The starting design is a 90-residue minibinder with two helices, set against a polymerase beta nucleotidyltransferase domain-containing protein from Euryarchaeota.

Target sequence: MDYRGVAAEFKEEILRDLGSEIEAIILYGSVARGEENRESDIDIFVLVKNKRGEIYDRISRIRTRTDLKHSTLISLFVVDEKEFKEYMKLGSPFLTKVLREGVLLYGNEEFRKICKSIA

Starting design: KKKKKKKKKSESSSSKKEEKAAFLKKMFYNNIVQNFLGYNEGLKAVEEESDDDDDEEEEKKIRKLLKRAEKRFKKLLKMVEEEYEELLKQ

Structure prediction before any mutation:
């Protein structure tokens, strides 16, 4: 299974377990650009409603099981709405690049509202 | 008075820029640390749930993944410092 396929499987697992808490899942980095090699991470950005301990832990466990299954390394970047808005308000070059170059695997209406409000 | 006003504007702008960069650096750092710690805890939890003697192969996978994760973590820490410095240049 290729790295984009692994990312898609991870997205489906996250939505199945935590769908109501997830606002966006974005694949970025070398895999999103088609520039990956065997040592590449699978870089995934996840926007959640609230970044509470249980939510993060559940995401991390799904990532670990996916990585063990496929011998991959998913590198998570998880923020909640408050962090995302502040990050974008401050002009984060990193998040701007994720939004510009990333592949949107999932996005709900609240994510679209947030992106409009920060534009 | 022009010198004083010009100096105050320059210091205020530079201080605000440094505060902004420091805040972004802290957010990046916290995310990278949380990611690495969560990965270690997740792998240990999977290992502890499995008492199967087939564990030798799974243990090899876990050790390999932990090694890759540690290498990535160190690389990301260097990237945080580089991005912080880039923000200060602007």
């Amino acid at each position: 299974m290729d790295y984009r396929g692994v990312a898609a499987e991870f997205k489906e697992e996250i939505l199945r377990d935590l769908g109501s808490e997830i606002e966006a899942i974005i694949l970025y980095g070398s895999v999103a650009r088609g520039e990956e090699n065997r040592e590449s991470d699978i870089d995934i950005f996840v926007l959640v409603k609230n970044k509470r301990g249980e939510i993060y832990d559940r995401i991390s466990r799904i990532r670990t099981r996916t990585d063990l299954k496929h011998s991959t390394l998913i590198s998570l970047f998880v923020v909640d709405e408050k962090e995302f808005k502040e990050y974008m308000k401050l002009g984060s070059p990193f998040l701007t690049k994720v939004l510009r170059e990333g592949v949107l695997l999932y996005g709900n209406e609240e994510f679209r509202k947030i992106c409009k409000s920060i534009a | 008075k022009k010198k004083k006003k010009k100096k105050k504007k320059s210091e205020s702008s530079s201080s605000k820029k440094e505060e902004k960069a420091a805040f972004l650096k802290k957010m990046f750092y916290n995310n990278i640390v949380q990611n690495f710690l969560g990965y270690n805890e997740g792998l240990k939890a999977v290992e502890e749930e499995s008492d199967d003697d087939d564990d030798e192969e799974e243990e090899k996978k876990i050790r390999k993944l932990l090694k890759r994760a540690e290498k990535r973590f160190k690389k990301l820490l260097k990237m945080v410092e580089e991005e912080y410095e880039e923000l200060l240049k602007q």

Helix 1 of the binder supplies most of the interface. Its F23, L24, M27 and F28 cover a largely hydrophobic patch that includes target F77, Y87, L90 and F94. Further along, it forms hydrogen bonds with the target strand carrying L76 and V78, then follows the target helix from Y56 to L68. Helix 2 of the binder reaches target L68, L73 and the acidic pair D41 and D43.

Every structure and every change in binding described here is computed, and none has been checked by measurement. Each candidate is made from the reference, meaning the best design so far, and compared with it.

## Candidate 1: positions 65 and 72

Two mutations come together in helix 2: L to N at position 65 and R to Y at position 72. Binder L65 rests against target D67 and L68, while R72 touches target L73 and forms salt bridges with D41 and D43.

The predicted verdict is an impaired binder, so the reference stays. N65 only grazes target L68, and Y72 lies against target S75 without the salt bridges. Either change could be responsible.

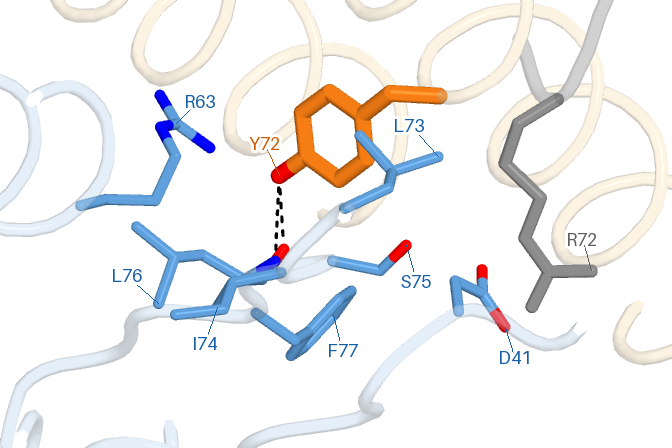
R to Y at position 72 near target D41, L73 and S75, with the old side chain gray, the new one orange and target residues blue. In every panel, a dashed line is a polar contact in that particular model; a bond that most other predictions lack is treated as absent in the text.

## Candidate 2: position 4

The mutation is K to L at position 4, early in helix 1, where the lysine has no lasting contact with the target.

The variant is predicted to bind neither more strongly nor more weakly, and it is set aside. Leucine also stays clear of the target, which probably explains the indifference.

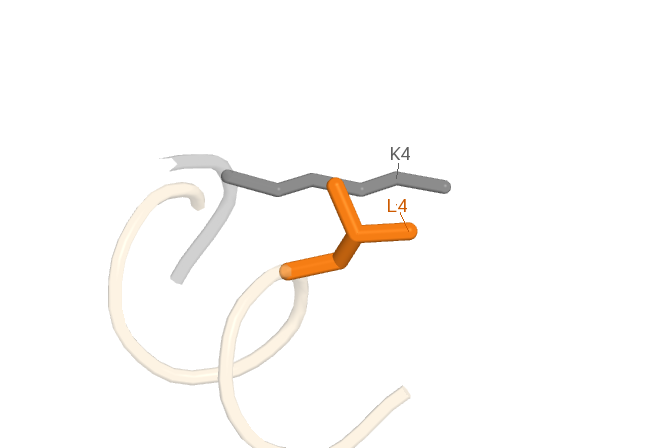
K to L at position 4, with the old binder overlaid on the new pose and no target residue near enough to draw.

## Candidate 3: position 83

Next comes E to D at position 83, in helix 2. This binder glutamate just brushes target F94.

The mutation is a predicted loss for binding and is dropped. D83 has only glancing contact with target S92, P93 and F94. Aspartate generally suits a helix less well than glutamate, which may matter, but the contacts offer no clear explanation.

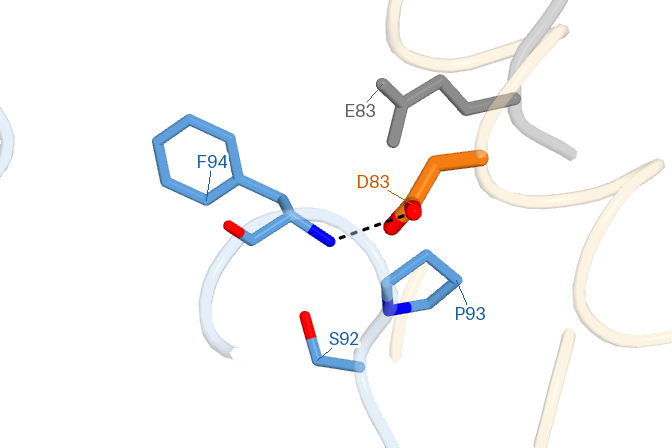
E to D at position 83, beside target S92, P93 and F94.

## Candidate 4: positions 23 and 65

This candidate combines F to Y at position 23 with L to M at position 65. Binder F23 lies against target E86 and L90, and L65 against target D67 and L68.

With both mutations, predicted affinity holds, and the reference is unchanged. Each new side chain keeps its predecessor's partners, although binder Y39 loses a hydrogen bond to target D67. Retaining an aromatic ring at 23 and a flexible hydrophobic chain at 65 seems sufficient.

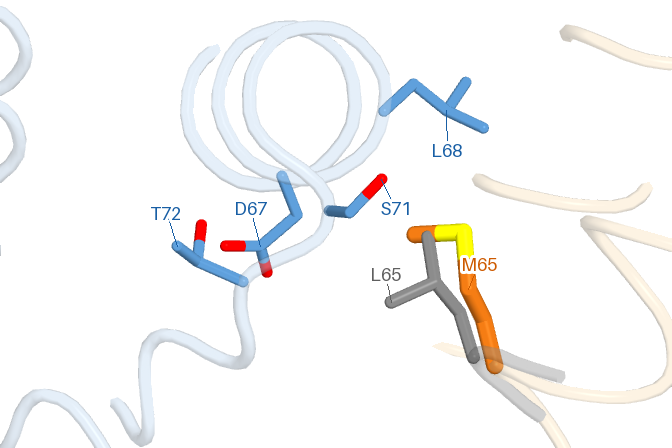
L to M at position 65, with target D67, L68, S71 and T72.

## Candidate 5: position 68

The mutation is R to Y at position 68, in helix 2. The binder's arginine donates a hydrogen bond to the backbone of target S71 and leans on target L73.

The computed verdict is an impaired binder, which is discarded. Y68 loses the hydrogen bond and scarcely reaches target L73. A rigid ring probably cannot reproduce arginine's long, flexible reach to this loop.

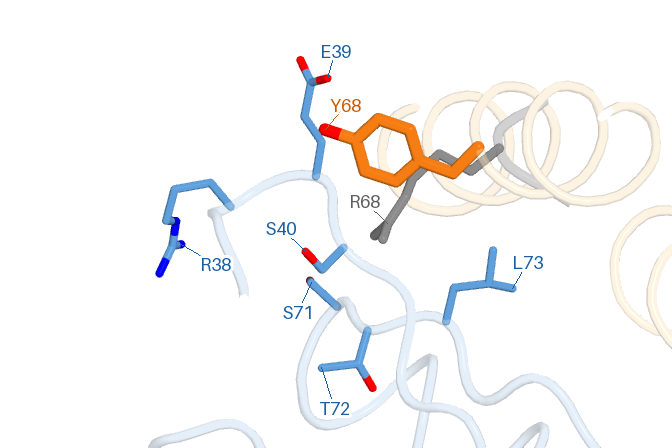
R to Y at position 68, near target E39, S71 and L73.

## Candidate 6: position 31

Here helix 1 receives N to F at position 31. Binder N31 touches target F77 and hydrogen-bonds to the backbone of V78.

This variant is predicted to be the weaker binder and is not kept. F31 still meets target F77, but its side chain cannot form the hydrogen bond. Binder L24 and F28 also lose contact with target S92 and Y87, respectively. The strand seems to need a compact polar partner here.

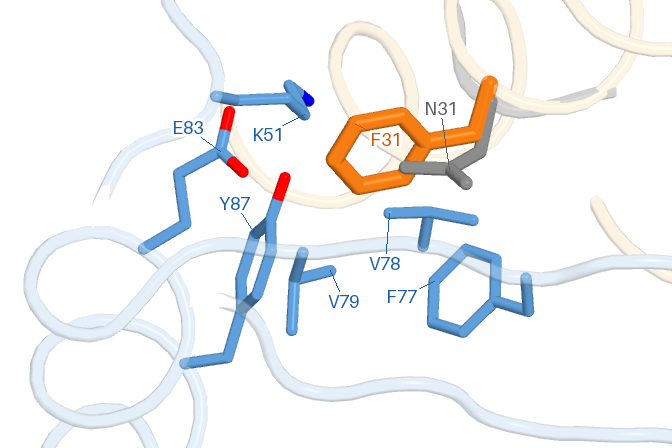
N to F at position 31, near target F77, V78 and Y87.

## Candidate 7: position 72

The mutation is R to E at position 72, reversing the charge of the binder residue that pairs with target D41 and D43 and touches L73.

The reversal is computed to be binding-neutral, so the reference stays. E72 sits close to both aspartates despite their like charge, but gains a hydrogen bond to target S75, while binder N35 gains one to target Y56. These may compensate. The salt bridges appear replaceable, so their loss alone may not explain candidate 1.

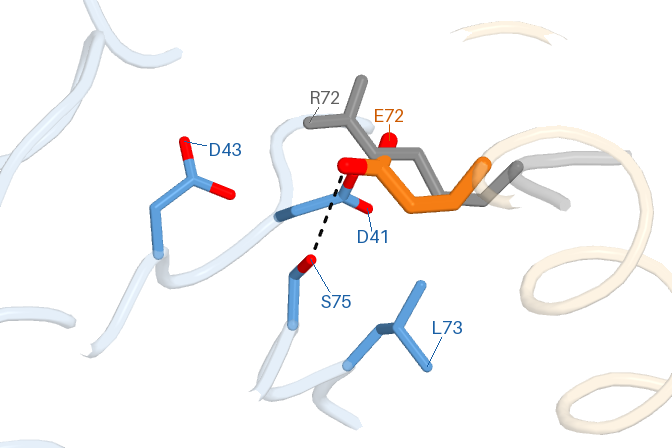
R to E at position 72, with target D41, D43, L73 and S75.

## Candidate 8: position 35

The mutation is N to S at position 35, in helix 1. Binder N35 hydrogen-bonds to target Y56, R63 and the backbone of L76, and also nestles against that leucine.

Expected affinity holds, and the serine is not adopted. S35 keeps the hydrogen bonds, giving up only the packing against target L76. A smaller polar side chain can apparently do the essential work.

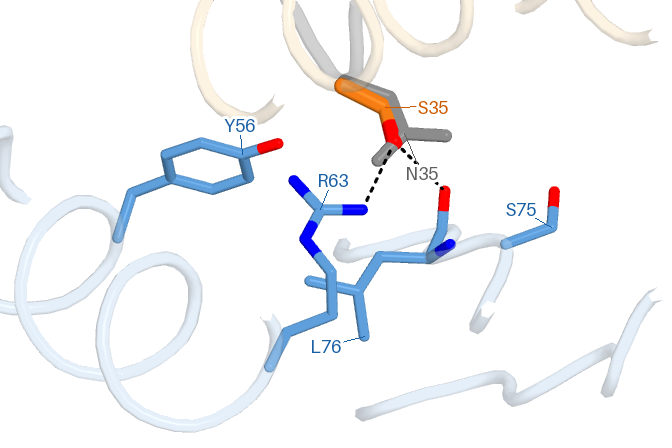
N to S at position 35, among target Y56, R63, S75 and L76.

## Candidate 9: position 34

Next is Q to A at position 34. Binder Q34 hydrogen-bonds to target K51, lies against target Y56 and makes a backbone hydrogen bond with that tyrosine.

The predicted verdict is an equivalent binder, leaving the reference in place. Alanine preserves both interactions with target Y56, so the lost bond to K51 probably contributes little.

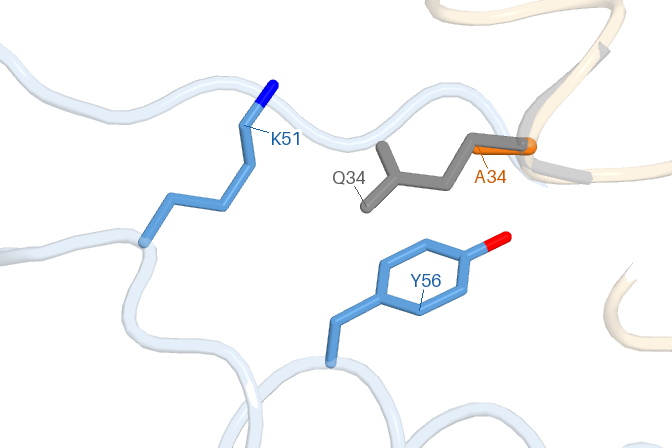
Q to A at position 34, beside target K51 and Y56.

## Candidate 10: positions 1 and 42

This candidate pairs K to N at position 1 with G to D at position 42. Binder K1 is at the chain's tip, away from the interface, and G42 in helix 1 only grazes target T64.

The variant is predicted to be the stronger binder and becomes the reference, with both mutations. N1 remains out of contact. D42 hydrogen-bonds to target S60 and T64 and touches R61, while binder G38 loses its backbone bond to S60. Giving this polar surface a partner is a plausible source of the gain, though neither mutation is tested alone.

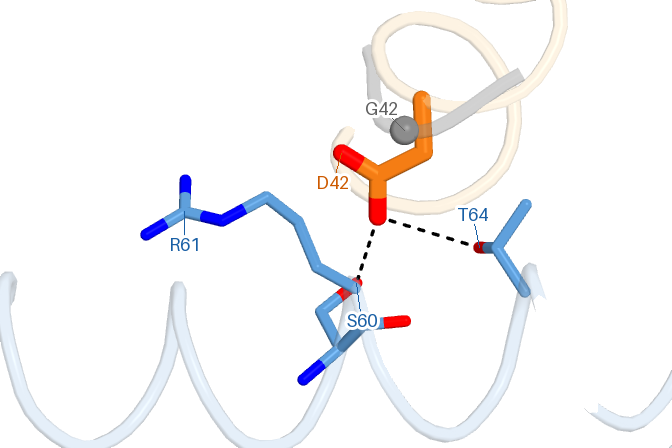
G to D at position 42, facing target S60, R61 and T64.

## Candidate 11: position 28

The mutation is F to H at position 28, in helix 1. Binder F28 sits among target F77, Y87 and F94, with a backbone hydrogen bond to Y87.

The mutation is a predicted gain for binding and is carried forward. H28 stays against target F77 and F94 but leaves Y87, and binder Y84 now meets target P93. The smaller ring may let the binder settle differently, although the contacts do not fully explain the gain.

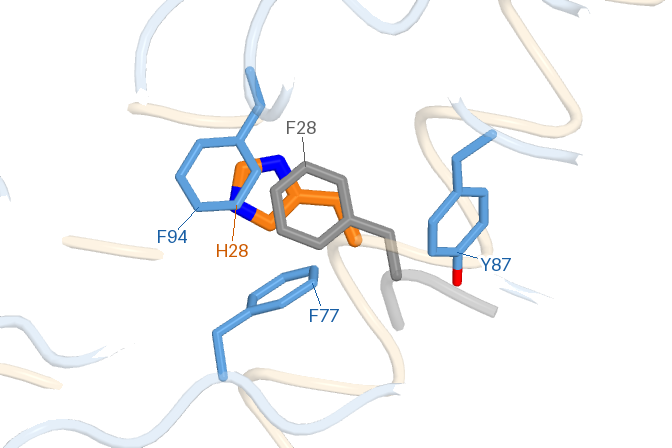
F to H at position 28, with target F77, Y87 and F94.

## Candidate 12: position 39

The mutation is Y to W at position 39, in helix 1. Binder Y39 touches target R63, T64, D67 and L73 and hydrogen-bonds to D67.

As a result, predicted affinity increases, and W39 joins the reference. It keeps target R63 and L73, extends to I74 and S75, and hydrogen-bonds to the I74 backbone. Binder N35 gains a hydrogen bond to target S75, A69 reaches target L73, and K71 pairs with target E39.

The broad indole, with its NH donor, seems well matched to the strand. That apparently outweighs the lost bond to target D67 and the loosened hold of binder D42 on target R61, R63 and T64.

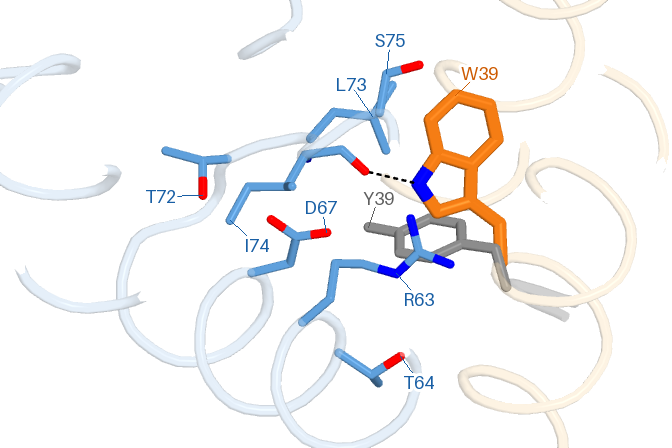
Y to W at position 39, near target R63, D67, L73, I74 and S75.

## Candidate 13: positions 20 and 61

The mutations are K to M at position 20 and K to R at position 61. Binder K20 lies against target L90, while K61 touches target L68 and hydrogen-bonds to its backbone.

The computed verdict is an equivalent binder, and neither mutation is kept. M20 retains target L90, but R61 only skims target L68 and S71. The lost backbone bond, and the lost salt bridge from binder K71 to target E39, seem to cost little in this combination.

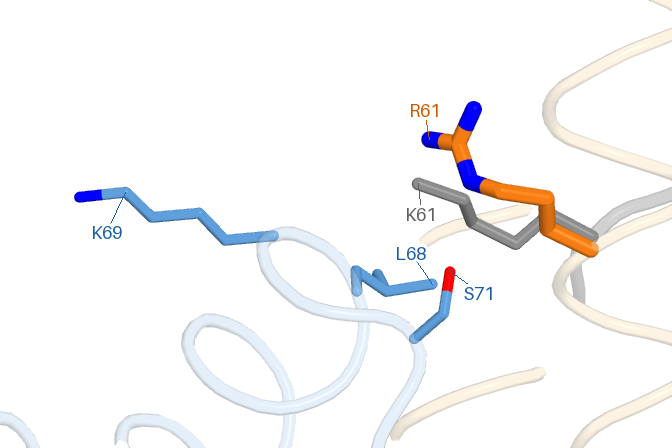
K to R at position 61, near target L68, K69 and S71.

## Candidate 14: position 20

Now K to M at position 20 comes alone, replacing the helix 1 lysine that rests on target L90.

The variant is predicted to be neither stronger nor weaker, so the reference stands. Methionine makes the same contact, suggesting that a long aliphatic chain serves with or without a charge. It also makes opposing effects in candidate 13 unlikely.

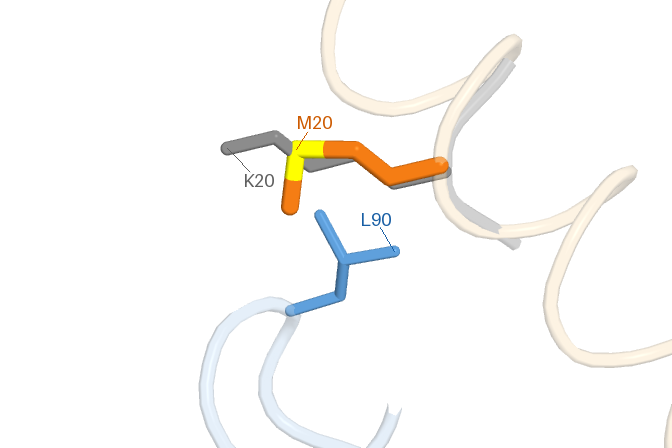
K to M at position 20, beside target L90.

## Candidate 15: position 38

The mutation is G to S at position 38, in helix 1. The binder's glycine is only lightly in touch with target S60 and R63.

The change is predicted to be binding-neutral and is left out. S38 contacts target Y56 and hydrogen-bonds to Y56 and R63, but binder Q34 loses its backbone bond to that tyrosine. The gains and the loss may cancel.

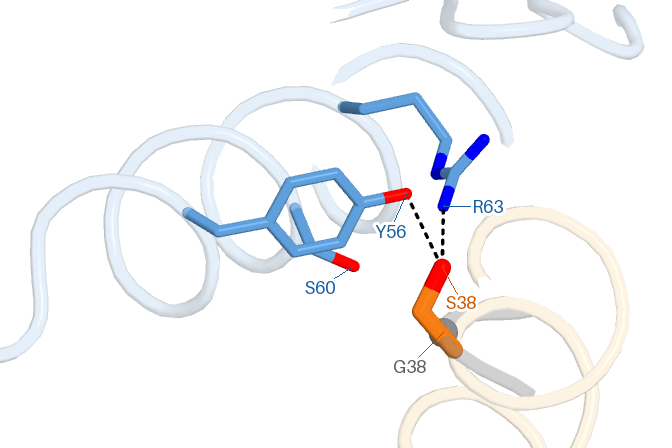
G to S at position 38, with target Y56, S60 and R63.

## Candidate 16: position 4

K to L at position 4 is tried on the current reference, whose lysine still lies outside the interface.

Computed affinity holds, and the reference stays. Leucine again finds no partner. The salt bridge between binder K71 and target E39 disappears, another sign that it contributes little.

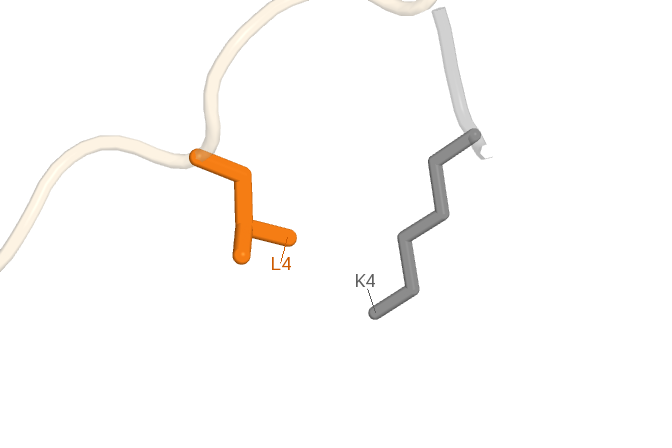
K to L at position 4, with the old binder superimposed on the new pose and no target residue within drawing range.

## Candidate 17: position 65

The mutation is L to F at position 65, where the binder's leucine now rests on target L68.

The predicted verdict is an impaired binder, which is set aside. F65 meets target D67 and L73 instead. Binder W39 trades its hydrogen bond to the target I74 backbone for one to D67, N35 loses its bond to target S75, and A69 leaves target L73. Since methionine was tolerated in candidate 4, the rigid bulk of the ring may be what disturbs these neighbors.

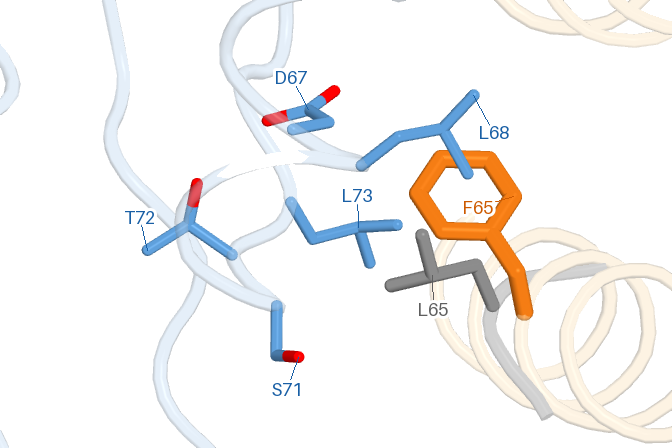
L to F at position 65, near target D67, L68 and L73.

## Candidate 18: position 43

The mutation is L to I at position 43, in helix 1. Binder L43 lies against target T64 and L68.

This variant is expected to be the weaker binder and is dropped. I43 keeps both partners, yet binder W39 again switches from target I74 to D67, and N35 loses its bond to target S75. Isoleucine branches close to the backbone and may nudge the helix. As in candidate 17, binder D42 regains contacts with target R61 and T64, apparently without compensating.

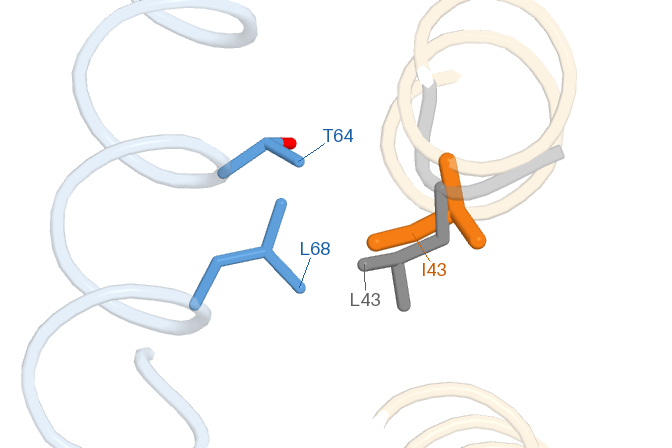
L to I at position 43, against target T64 and L68.

## Candidate 19: position 76

The mutation is L to H at position 76, in helix 2. This binder leucine just brushes target S75.

The mutation is modelled as binding-neutral and is not retained. H76 hydrogen-bonds to target D41, while binder N35 loses its packing against target L76 and binder K71 loses its salt bridge. A bond at the edge of the interface may add little, since water competes for it.

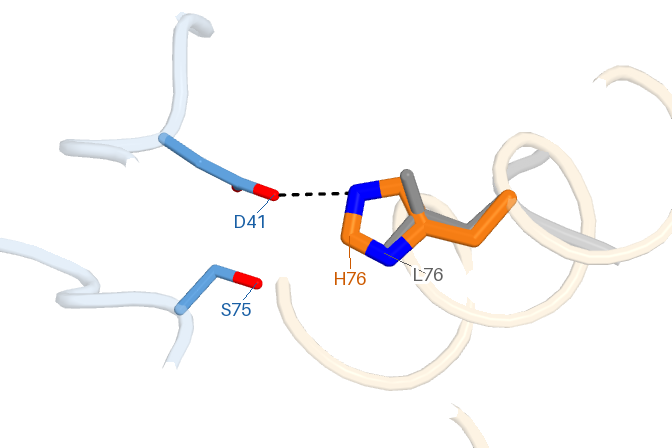
L to H at position 76, near target D41 and S75.

## The resulting design

The best design overall is candidate 12. It carries K to N at position 1, F to H at position 28, Y to W at position 39 and G to D at position 42. It is predicted to bind far better than the starting design, with a confidently modelled interface.

Final sequence: NKKKKKKKKSESSSSKKEEKAAFLKKMHYNNIVQNFLGWNEDLKAVEEESDDDDDEEEEKKIRKLLKRAEKRFKKLLKMVEEEYEELLKQ

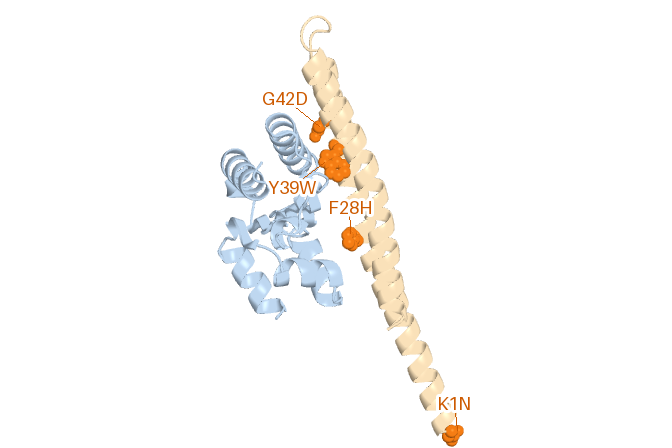
The whole final complex, with the target pale blue, the binder pale orange and the side chains that differ from the start as orange spheres.

## What this target wants

The predictions favor a binder that satisfies the backbone of the target strand from I74 to V78. That means asparagine at binder position 31, a small polar residue such as asparagine or serine at 35, and tryptophan at 39. At 28, they prefer histidine to phenylalanine against target F77 and F94, with binder F23, L24 and M27 covering the neighboring patch around target Y87 and L90.

Along the target helix, the favored arrangement has aspartate at binder position 42 facing target S60 and T64, though its contribution is not isolated. Target L68 is best served by leucine at 43 and leucine, or possibly methionine, at 65. Arginine at binder position 68 supplies a bond to the target S71 backbone. Binder positions 4, 20, 34, 38, 61 and 76 tolerate the substitutions tried, and 72 even accepts a reversed charge.

The predictions argue against phenylalanine at binder positions 31 and 65, isoleucine at 43, tyrosine at 68, aspartate at 83, and the pairing of N65 with Y72. Above all, they favor leaving binder W39 seated against the target strand, since both candidates that break its backbone hydrogen bond are computed to bind more weakly.